# Fitting a helical minibinder to a response regulator domain

A binder at this site had to cover exposed nonpolar side chains while accommodating the charged groups beside them. The target, a response regulatory domain-containing protein from unclassified Verrucomicrobiota, presented a leucine-bearing helix, loops with a phenylalanine and a proline, and a cluster of acids near a lysine.

Target sequence: MSDERTRDSYNSGRRLRILVVEDHSDTLQALSRLLSHFGHEISLADGAQNALNIINSKEFDVVLCDIALPDGSGYDVIAEAKRRRPIKAVALTGFSATEDIERGKKAGFDFHLSKPVDFHELRAVLGQIAA

Starting minibinder, 88 residues: PPPPPPSSSSEEEEEEEELLMMLLIVEYRKLQKREMKRELERLRRRRRRNGGGSDGEDDRYAYYKRNYRLSISIYNRYVRRYLRLRRQ

Modelled complex:
């Protein structure tokens, strides 16, 4: 039996192809399961280099990207991703100052979510993108 | 008359999916709370070694202290909601 009705229940917009970039393995897996439950197609990257490799080989509608990565900057990942294709970029930030927000806009982030990420805010952002 | 089979089966599946979704949110919030706590403790140790911090480090410490308290409250709210749903 298909879960198509349940996915429509939680997400009435189109299914998105989402790349999640997060260096903590447990957090990456938990967020992946949550987003998959919303009906989206998820790819995972555990760092900046891994994200750049995946961006080079697959197409995405959305990149959810932690700004602070152990091997690079989420700003650089999003700048490269947007240079290659039209995508929507959502920044996941642990510390947000006005300067960080302006840097995110210059790098091309379309949305910013502070950690700990609020489920309702995440769902609202994805709903806007899927419309 | 008996309930329509697709409608009745769909309601049970929707309830199971809602419980699964809430469990996933609770687990995600638990992990976020742990990471906030770790970062706050790391910043406390750094501040002790350095005898206090620069304005930037004090802002970062205040951010994580505030957000850790918030993360506890949000986590507890989701756990209570999950437990209510499970009892039904």
């Amino acid at each position: 039996m298909s879960d198509e009705r349940t996915r429509d229940s939680y997400n009435s917009g189109r299914r998105l192809r989402i790349l999640v970039v997060e260096d903590h393995s447990d957090t990456l897996q938990a967020l992946s399961r949550l987003l998959s439950h919303f009906g989206h197609e998820i790819s995972l990257a555990d760092g900046a280099q891994n994200a750049l490799n995946i961006i080079n080989s697959k197409e995405f509608d959305v990149v959810l990207c932690d700004i602070a990565l152990p091997d690079g900057s989420g700003y650089d990942v999003i700048a490269e991703a947007k240079r290659r294709r039209p995508i929507k970029a959502v920044a996941l930030t642990g510390f947000s100052a006005t300067e960080d927000i302006e840097r995110g806009k210059k790098a091309g982030f379309d949305f910013h979510l502070s950690k700990p990420v609020d489920f309702h805010e995440l769902r609202a952002v994805l709903g806007q993108i899927a419309a | 008359p008996p309930p329509p089979p697709p409608s009745s089966s769909s309601e049970e599946e929707e309830e199971e999916e809602e419980l699964l979704m809430m469990l996933l949110i609770v687990e995600y919030r638990k992990l976020q709370k742990r990471e906030m706590k770790r970062e706050l403790e790391r910043l406390r140790r750094r501040r002790r070694r350095n005898g206090g911090g620069s304005d930037g480090e004090d802002d970062r410490y205040a951010y994580y202290k505030r957000n850790y308290r918030l993360s506890i409250s949000i986590y507890n709210r989701y756990v209570r909601r999950y437990l209510r749903l499970r009892r039904q």

All structures and outcomes here were computed, so a predicted interface decided each ranking and nothing was measured. Each design was made from the parent, meaning the best design so far, and compared with it. Substitutions always refer to the binder.

## The first binder helix and the target's helical face

Design 1 changed Glu17 to Lys, Leu24 to Ala and Tyr28 to Gln, and it ranked far worse. In the parent, Glu17 hydrogen-bonded to target His37, Leu24 lay against target Arg33, Leu34 and His37, and Tyr28 met target Leu31 and Val117. The variant could not be placed reliably. Loss of nonpolar bulk was a plausible cause, although the charge reversal could also have contributed.

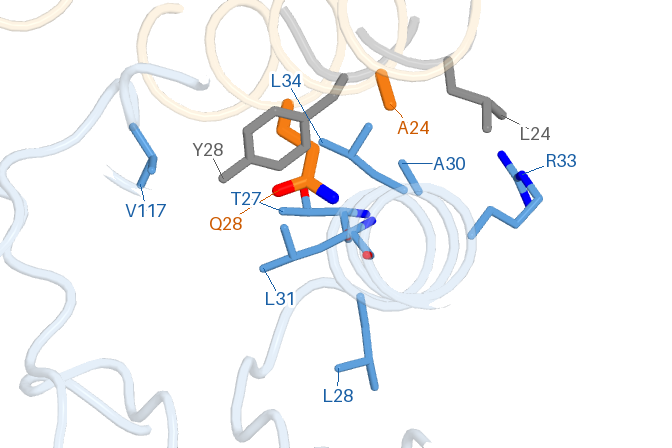
Tyr28 to Gln and Leu24 to Ala are overlaid on the parent's pose, with old side chains gray, new ones orange and target residues, including Leu31, Leu34 and Val117, blue. These views use one predicted model apiece and draw its polar contacts as dashes; the text counts only contacts that most of the models share.

Design 2, with Glu13 to Asp, Leu24 to Met and Gln32 to Asn, was a far poorer predicted binder. Glu13 had no lasting partner, whereas Leu24 sat on the target helix and Gln32 touched target Pro116. All three changes were chemically mild, and with no dependable pose, the contacts did not explain so large a drop.

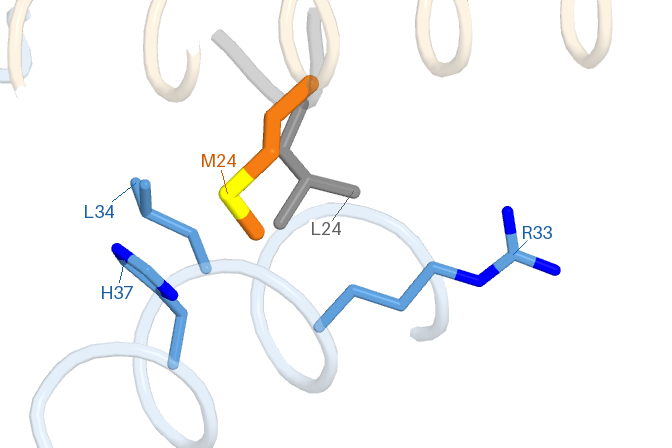
Leu24 to Met is shown beside target Arg33, Leu34 and His37.

Design 3 combined Leu20 to Gly, Leu24 to Gln and Glu35 to Arg, and the calculation disfavored it. Both leucines had rested on target His37, and Glu35 on target His24. The new binding geometry was uncertain. Glycine removes a side chain and tends to loosen helices, while glutamine makes a nonpolar position polar, so either may have hurt.

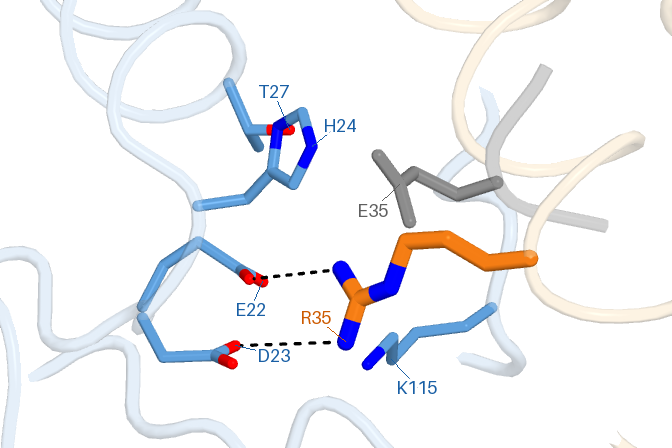
Glu35 to Arg appears with target Glu22, His24, Thr27 and Lys115.

Ile25 to Trp, Gln32 to Met and Tyr63 to Asn made design 4, which ranked worse. Ile25 had fitted against target Leu34 and Phe119. Tyr63, on the second binder helix, had covered target Gly94 and Phe95 and hydrogen-bonded to the backbone of target Gly94 and Lys115. No clear pose emerged, but tryptophan may have crowded its site, and asparagine lacks tyrosine's reach.

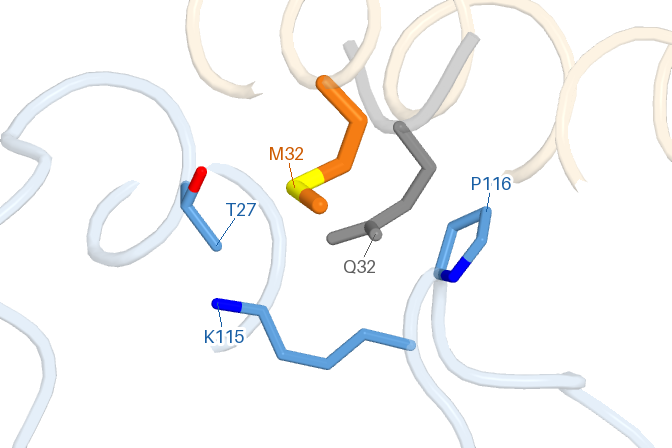
Gln32 to Met is drawn near target Thr27, Lys115 and Pro116.

Design 5 changed Met21 to Glu and Met36 to Leu, ranked better and became the parent. Met21 had touched target His37 and Phe38. Glu21 kept the phenylalanine contact and hydrogen-bonded to target Tyr10, while Leu36 stayed on target Pro116. Elsewhere, binder Tyr28 reached target Leu34, and binder Arg29 lost its bond to the backbone of target Val117. The new hydrogen bond or the less flexible leucine could have helped, but their effects were not separated.

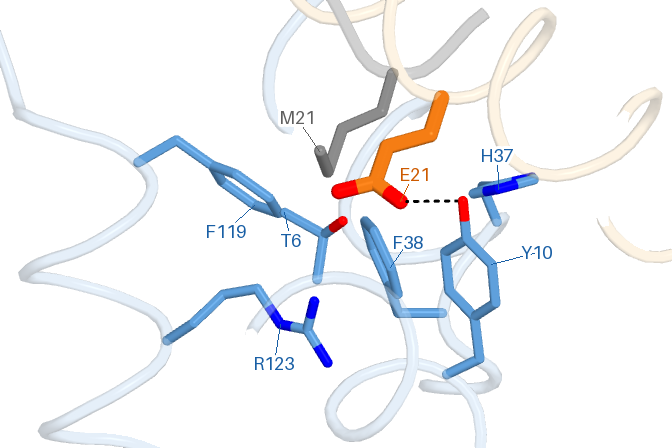
Met21 to Glu is shown among target Tyr10, His37 and Phe38.

Glu21 to Lys and Glu35 to Asp, in design 6, left the ranking about level and were not kept. Lys21 lay on target His37 and Phe38, without the bond to target Tyr10 and near the like charge of target Arg123. Asp35 preserved a hydrogen bond to target Thr27 and touched target His24. An acid at position 21 therefore seemed dispensable.

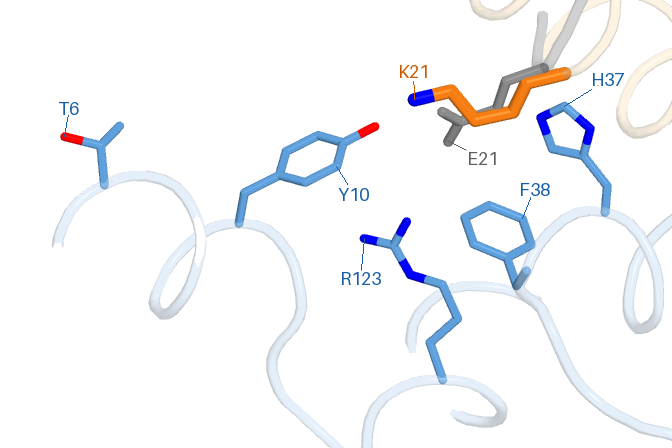
Glu21 to Lys appears beside target Tyr10, His37, Phe38 and Arg123.

Design 7 carried Glu14 to Gln, Tyr28 to Arg and Asp59 to Asn, and was expected to be a much weaker binder. Glu14 had only grazed target Arg7, and Asp59 had touched target Phe95. Tyr28, however, had nestled among target Thr27, Ala30, Leu31, Leu34 and Phe119, bonding to the backbone of target Val117. The variant had no reliable placement, perhaps because this largely nonpolar pocket poorly accommodated a charge.

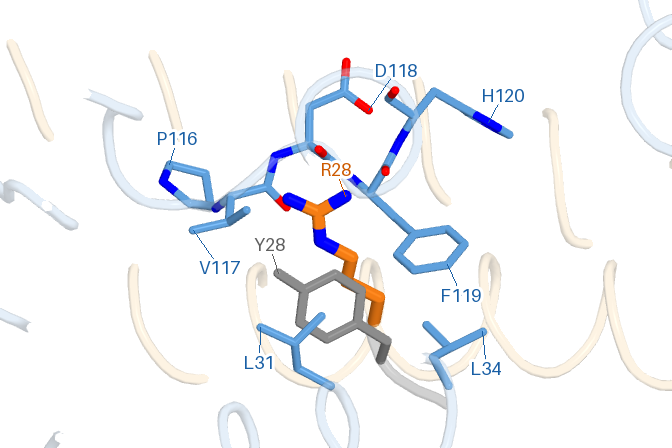
Tyr28 to Arg is overlaid on the parent's pose near target Leu31, Leu34, Val117 and Phe119.

Design 8 paired Glu17 to Trp with Tyr28 to Lys and ranked far worse. Glu17 had contacted target Tyr10 and His37, and the new contacts could not be established. As with arginine, the cost of stripping water from a charge at position 28 was a likely explanation, though the tryptophan could not be excluded.

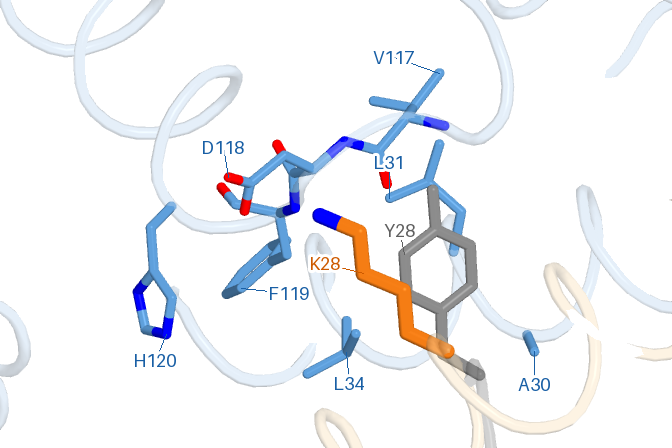
Tyr28 to Lys is superimposed on the parent's pose beside target Leu31, Leu34 and Phe119.

## The target's proline loop and its surroundings

Design 9 introduced Gln32 to Met and Asn67 to Arg. It was a better predicted binder, and both were carried forward. Met32 gave up glutamine's bond to the backbone of target Val117 but lay against target Pro116 and Asp118. Arg67 kept asparagine's contact with that proline and added hydrogen bonds to the backbone of target Lys115 and Pro116. Binder Tyr63 meanwhile traded its bond to target Lys115 for one to target Ser114. A nonpolar side chain and a long hydrogen-bond donor plausibly suited the loop's proline ring and carbonyls.

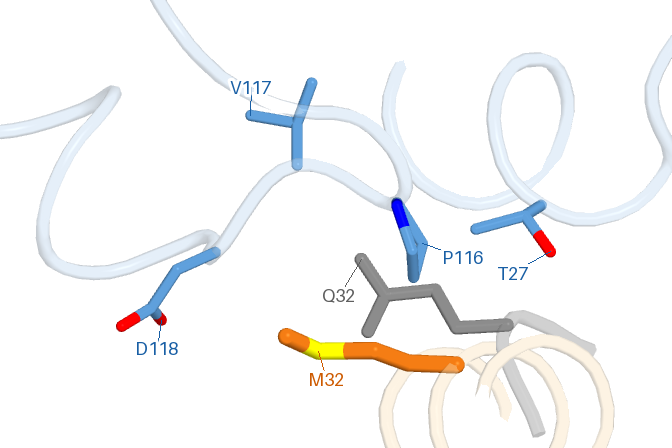
Gln32 to Met is shown with target Pro116, Val117 and Asp118.

Glu18 to Arg and Tyr28 to Trp, in design 10, were disfavored by the calculation. Position 18 had no persistent contact in either form. Trp28 kept the backbone bond to target Val117 and reached target Asp118, but no longer touched target Thr27 or Leu34, suggesting that the larger ring sat less well in this parent.

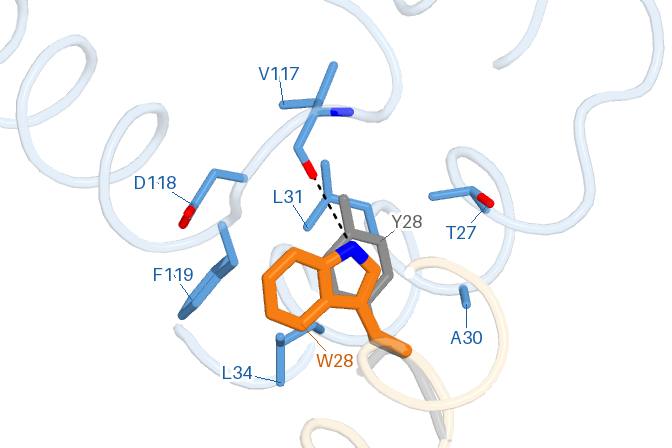
Tyr28 to Trp is drawn among target Ala30, Leu31, Leu34 and Phe119.

Design 11 joined Tyr28 to Trp with Arg60 to Glu and ranked worse. Position 60 stayed on target Phe95. The tryptophan again missed target Leu34 and this time also lacked the backbone bond, which pointed to the fit of the ring as the shared problem.

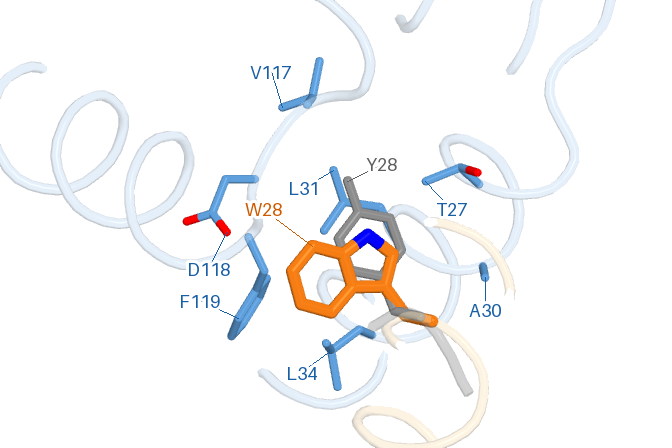
Tyr28 to Trp appears near target Leu34, Val117, Asp118 and Phe119.

With Leu31 to Glu and Tyr64 to Trp, design 12 was a far poorer predicted binder. Binder Leu31 had rested on target Asp26 and Thr27. In an altered pose, Glu31 formed a salt bridge with target Lys115 but also approached target Glu22 and Asp66. Trp64 still touched target Phe95, without tyrosine's bond to its backbone. Repulsion among the acids, the lost bond or both may have outweighed the salt bridge.

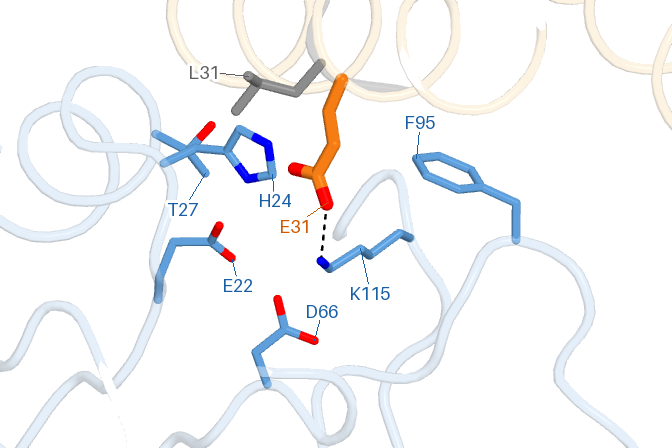
Leu31 to Glu is shown near target Glu22, Asp66 and Lys115, with the parent laid onto the new pose.

Design 13, Glu35 to His with Arg60 to Glu, ranked about the same, and the parent stayed. His35 remained on target Pro116 but dropped the hydrogen bond to target Thr27, while Glu60 still met target Phe95. This apparent tolerance of Glu60 supported attributing design 11's decline to its tryptophan.

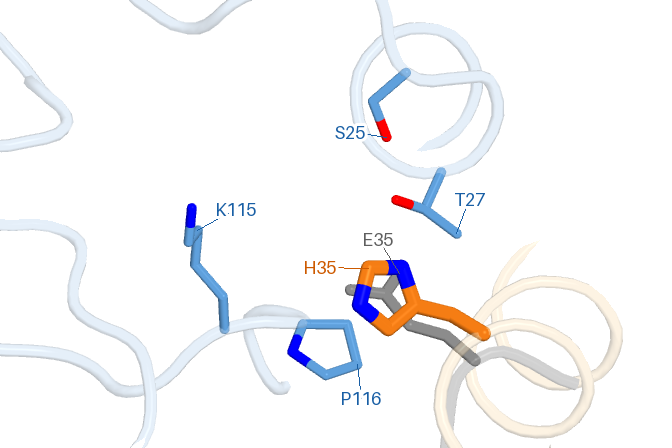
Glu35 to His is drawn beside target Thr27, Lys115 and Pro116.

Design 14 changed Arg29 to Gln and Tyr78 to Trp. The calculation favored it, making it the parent. Arg29's salt bridge with target Asp118 gave way to hydrogen bonds from Gln29 to the backbone of target Val117 and Phe119. Trp78 bonded to the aspartate, where tyrosine had held no steady contact in the parent. The substitutions may have cooperated, since an amide can both donate to and accept from a backbone, and an indole NH can serve a carboxylate. Binder Ile25 also gained contact with target Phe119, while Tyr28 lost part of its hold on the pocket.

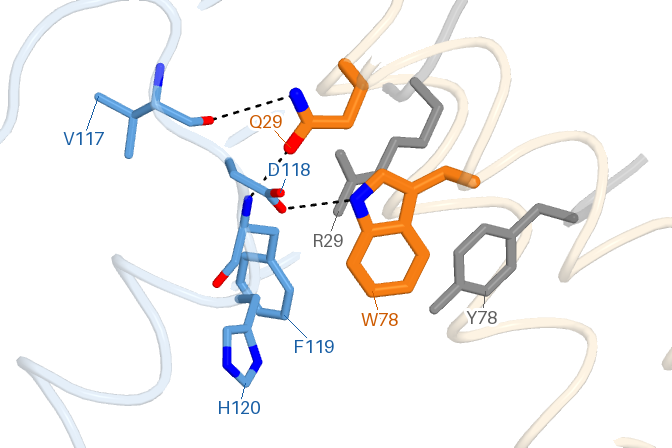
Arg29 to Gln and Tyr78 to Trp appear with target Val117, Asp118, Phe119 and His120.

## The flanks of the interface

Glu17 to Thr and Glu21 to Met made little difference to the ranking in design 15 and were not retained. Thr17 stayed on target His37 and added a backbone hydrogen bond to it. Met21 covered target His37 and Phe38 as glutamate had, without the parent's salt bridge to target Arg123. This edge appeared to accept varied chemistry.

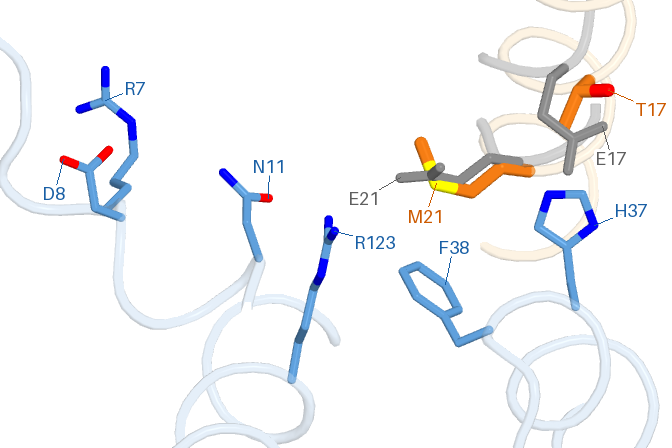
Glu21 to Met and Glu17 to Thr are shown near target His37, Phe38 and Arg123.

Design 16, carrying Gln29 to Leu and Arg60 to Tyr, was expected to bind more weakly. Tyr60 kept arginine's contact with target Phe95, but Leu29 found no stable partner. Its side chain could not replace glutamine's hydrogen bonds to the target backbone, which made it the likelier cause.

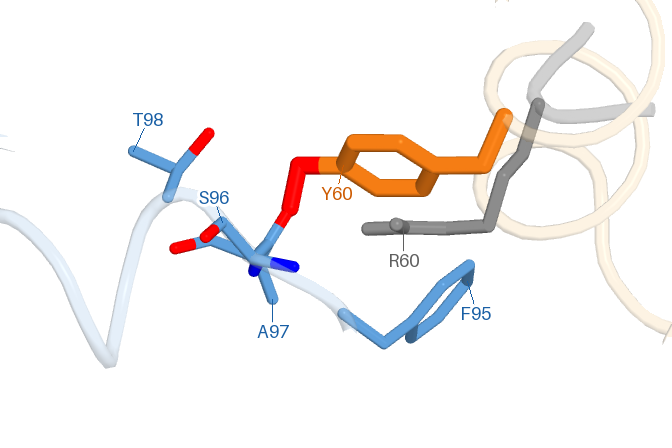
Arg60 to Tyr is drawn beside target Phe95 and Ser96, with the parent laid onto the new pose.

## The central pocket and the acidic cluster

Design 17 combined Tyr28 to Trp, Leu31 to Ala and Arg81 to Glu. It ranked better, and all three were kept. The parent's Tyr28 had touched target Leu31 and Leu34, and Trp28 extended this to target Ala30, Val117, Phe119 and Leu122. Binder Ala31 still met target Asp26 and Thr27, and position 81 remained without a steady partner. Binder Arg38 gained a salt bridge with target Asp26. Because tryptophan had fared worse in designs 10 and 11, its surroundings probably mattered. The smaller neighbor one helical turn away, or the inherited Gln29 and Trp78, may have let the ring settle.

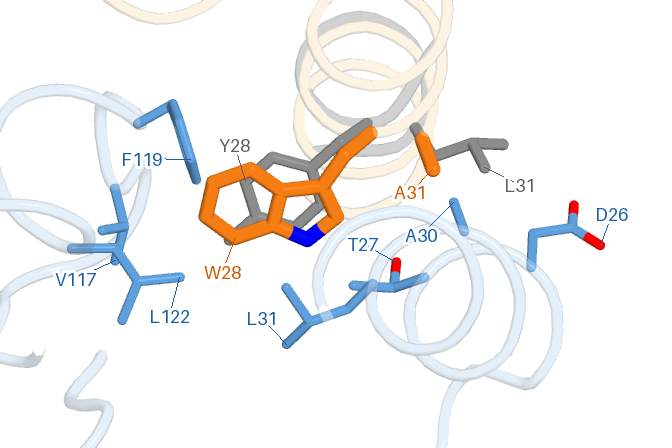
Tyr28 to Trp and Leu31 to Ala appear among target Asp26, Thr27, Leu31, Phe119 and Leu122.

Design 18 brought Glu18 to Arg, Leu24 to Ala and Glu35 to His, and ranked roughly level with the parent, which was retained. Position 18 stayed unengaged, and Ala24 kept target Leu34 but lost target His37. His35 still bonded to target His24 but gave up a bond to target Thr27 and a salt bridge with target Lys115. Relief of glutamate's repulsion from target Glu22 and Asp66 may have offset those losses.

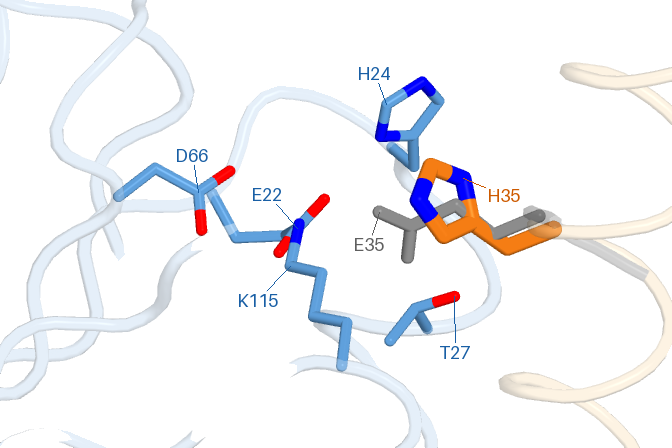
Glu35 to His is shown with target Glu22, His24, Asp66 and Lys115.

Design 19, with Glu18 to Arg, Glu35 to His and Gly56 to Tyr, was a comparable predicted binder and was not adopted. Arg18 again had no regular partner, and His35 hydrogen-bonded to target His24 and Lys115. Tyr56 reached target Phe95, which glycine had not, but the added contact brought no evident gain.

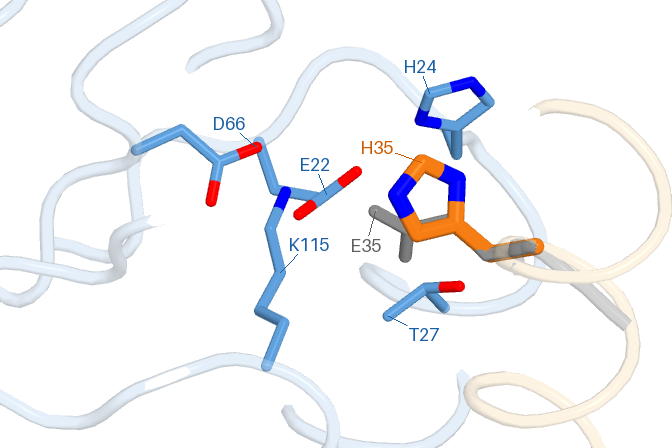
Glu35 to His is drawn near target His24, Thr27 and Lys115.

## The whole interface

Design 17 was the best overall, ranking far better than the start, and its interface was predicted with confidence. It carried Glu21, Trp28, Gln29, Ala31, Met32, Leu36, Arg67, Trp78 and Glu81 in place of the starting residues.

Final sequence: PPPPPPSSSSEEEEEEEELLEMLLIVEWQKAMKRELKRELERLRRRRRRNGGGSDGEDDRYAYYKRRYRLSISIYNRWVREYLRLRRQ

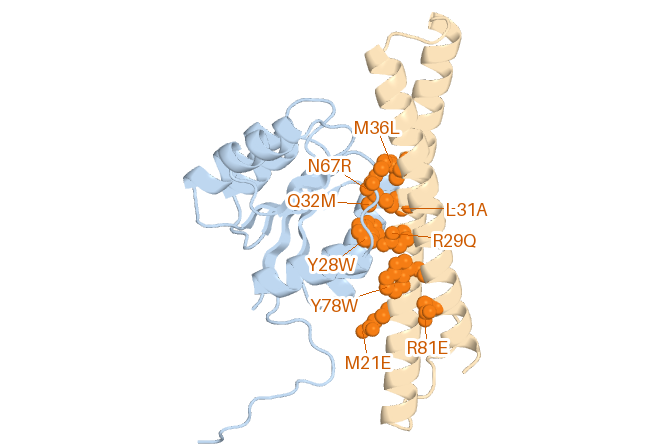
The final complex is shown with the target pale blue, the binder pale orange and side chains that differ from the start as orange spheres.

The predictions favored an aromatic residue at binder position 28, facing target Leu31, Leu34 and Phe119 with binder Ile25 alongside. Tryptophan was favored there only in a background that included Gln29, Ala31 and Trp78. Around target Pro116, the preferred designs combined nonpolar Met32 and Leu36 with side chains able to bond to the target backbone, Gln29 and Arg67. Binder Trp78 supplied a donor for target Asp118, and binder Tyr63 and Tyr64 both covered target Phe95 and bonded to its loop.

Binder positions 21 and 35 tolerated several kinds of side chain, and position 24 accepted alanine in the final parent. The calculation disfavored designs with Gln, Arg or Lys at 28, leucine at 29, an acid at 31, or replacements for Ile25, Tyr63 or Tyr64. Since every substitution arrived with others, each of these preferences remained an inference from combinations.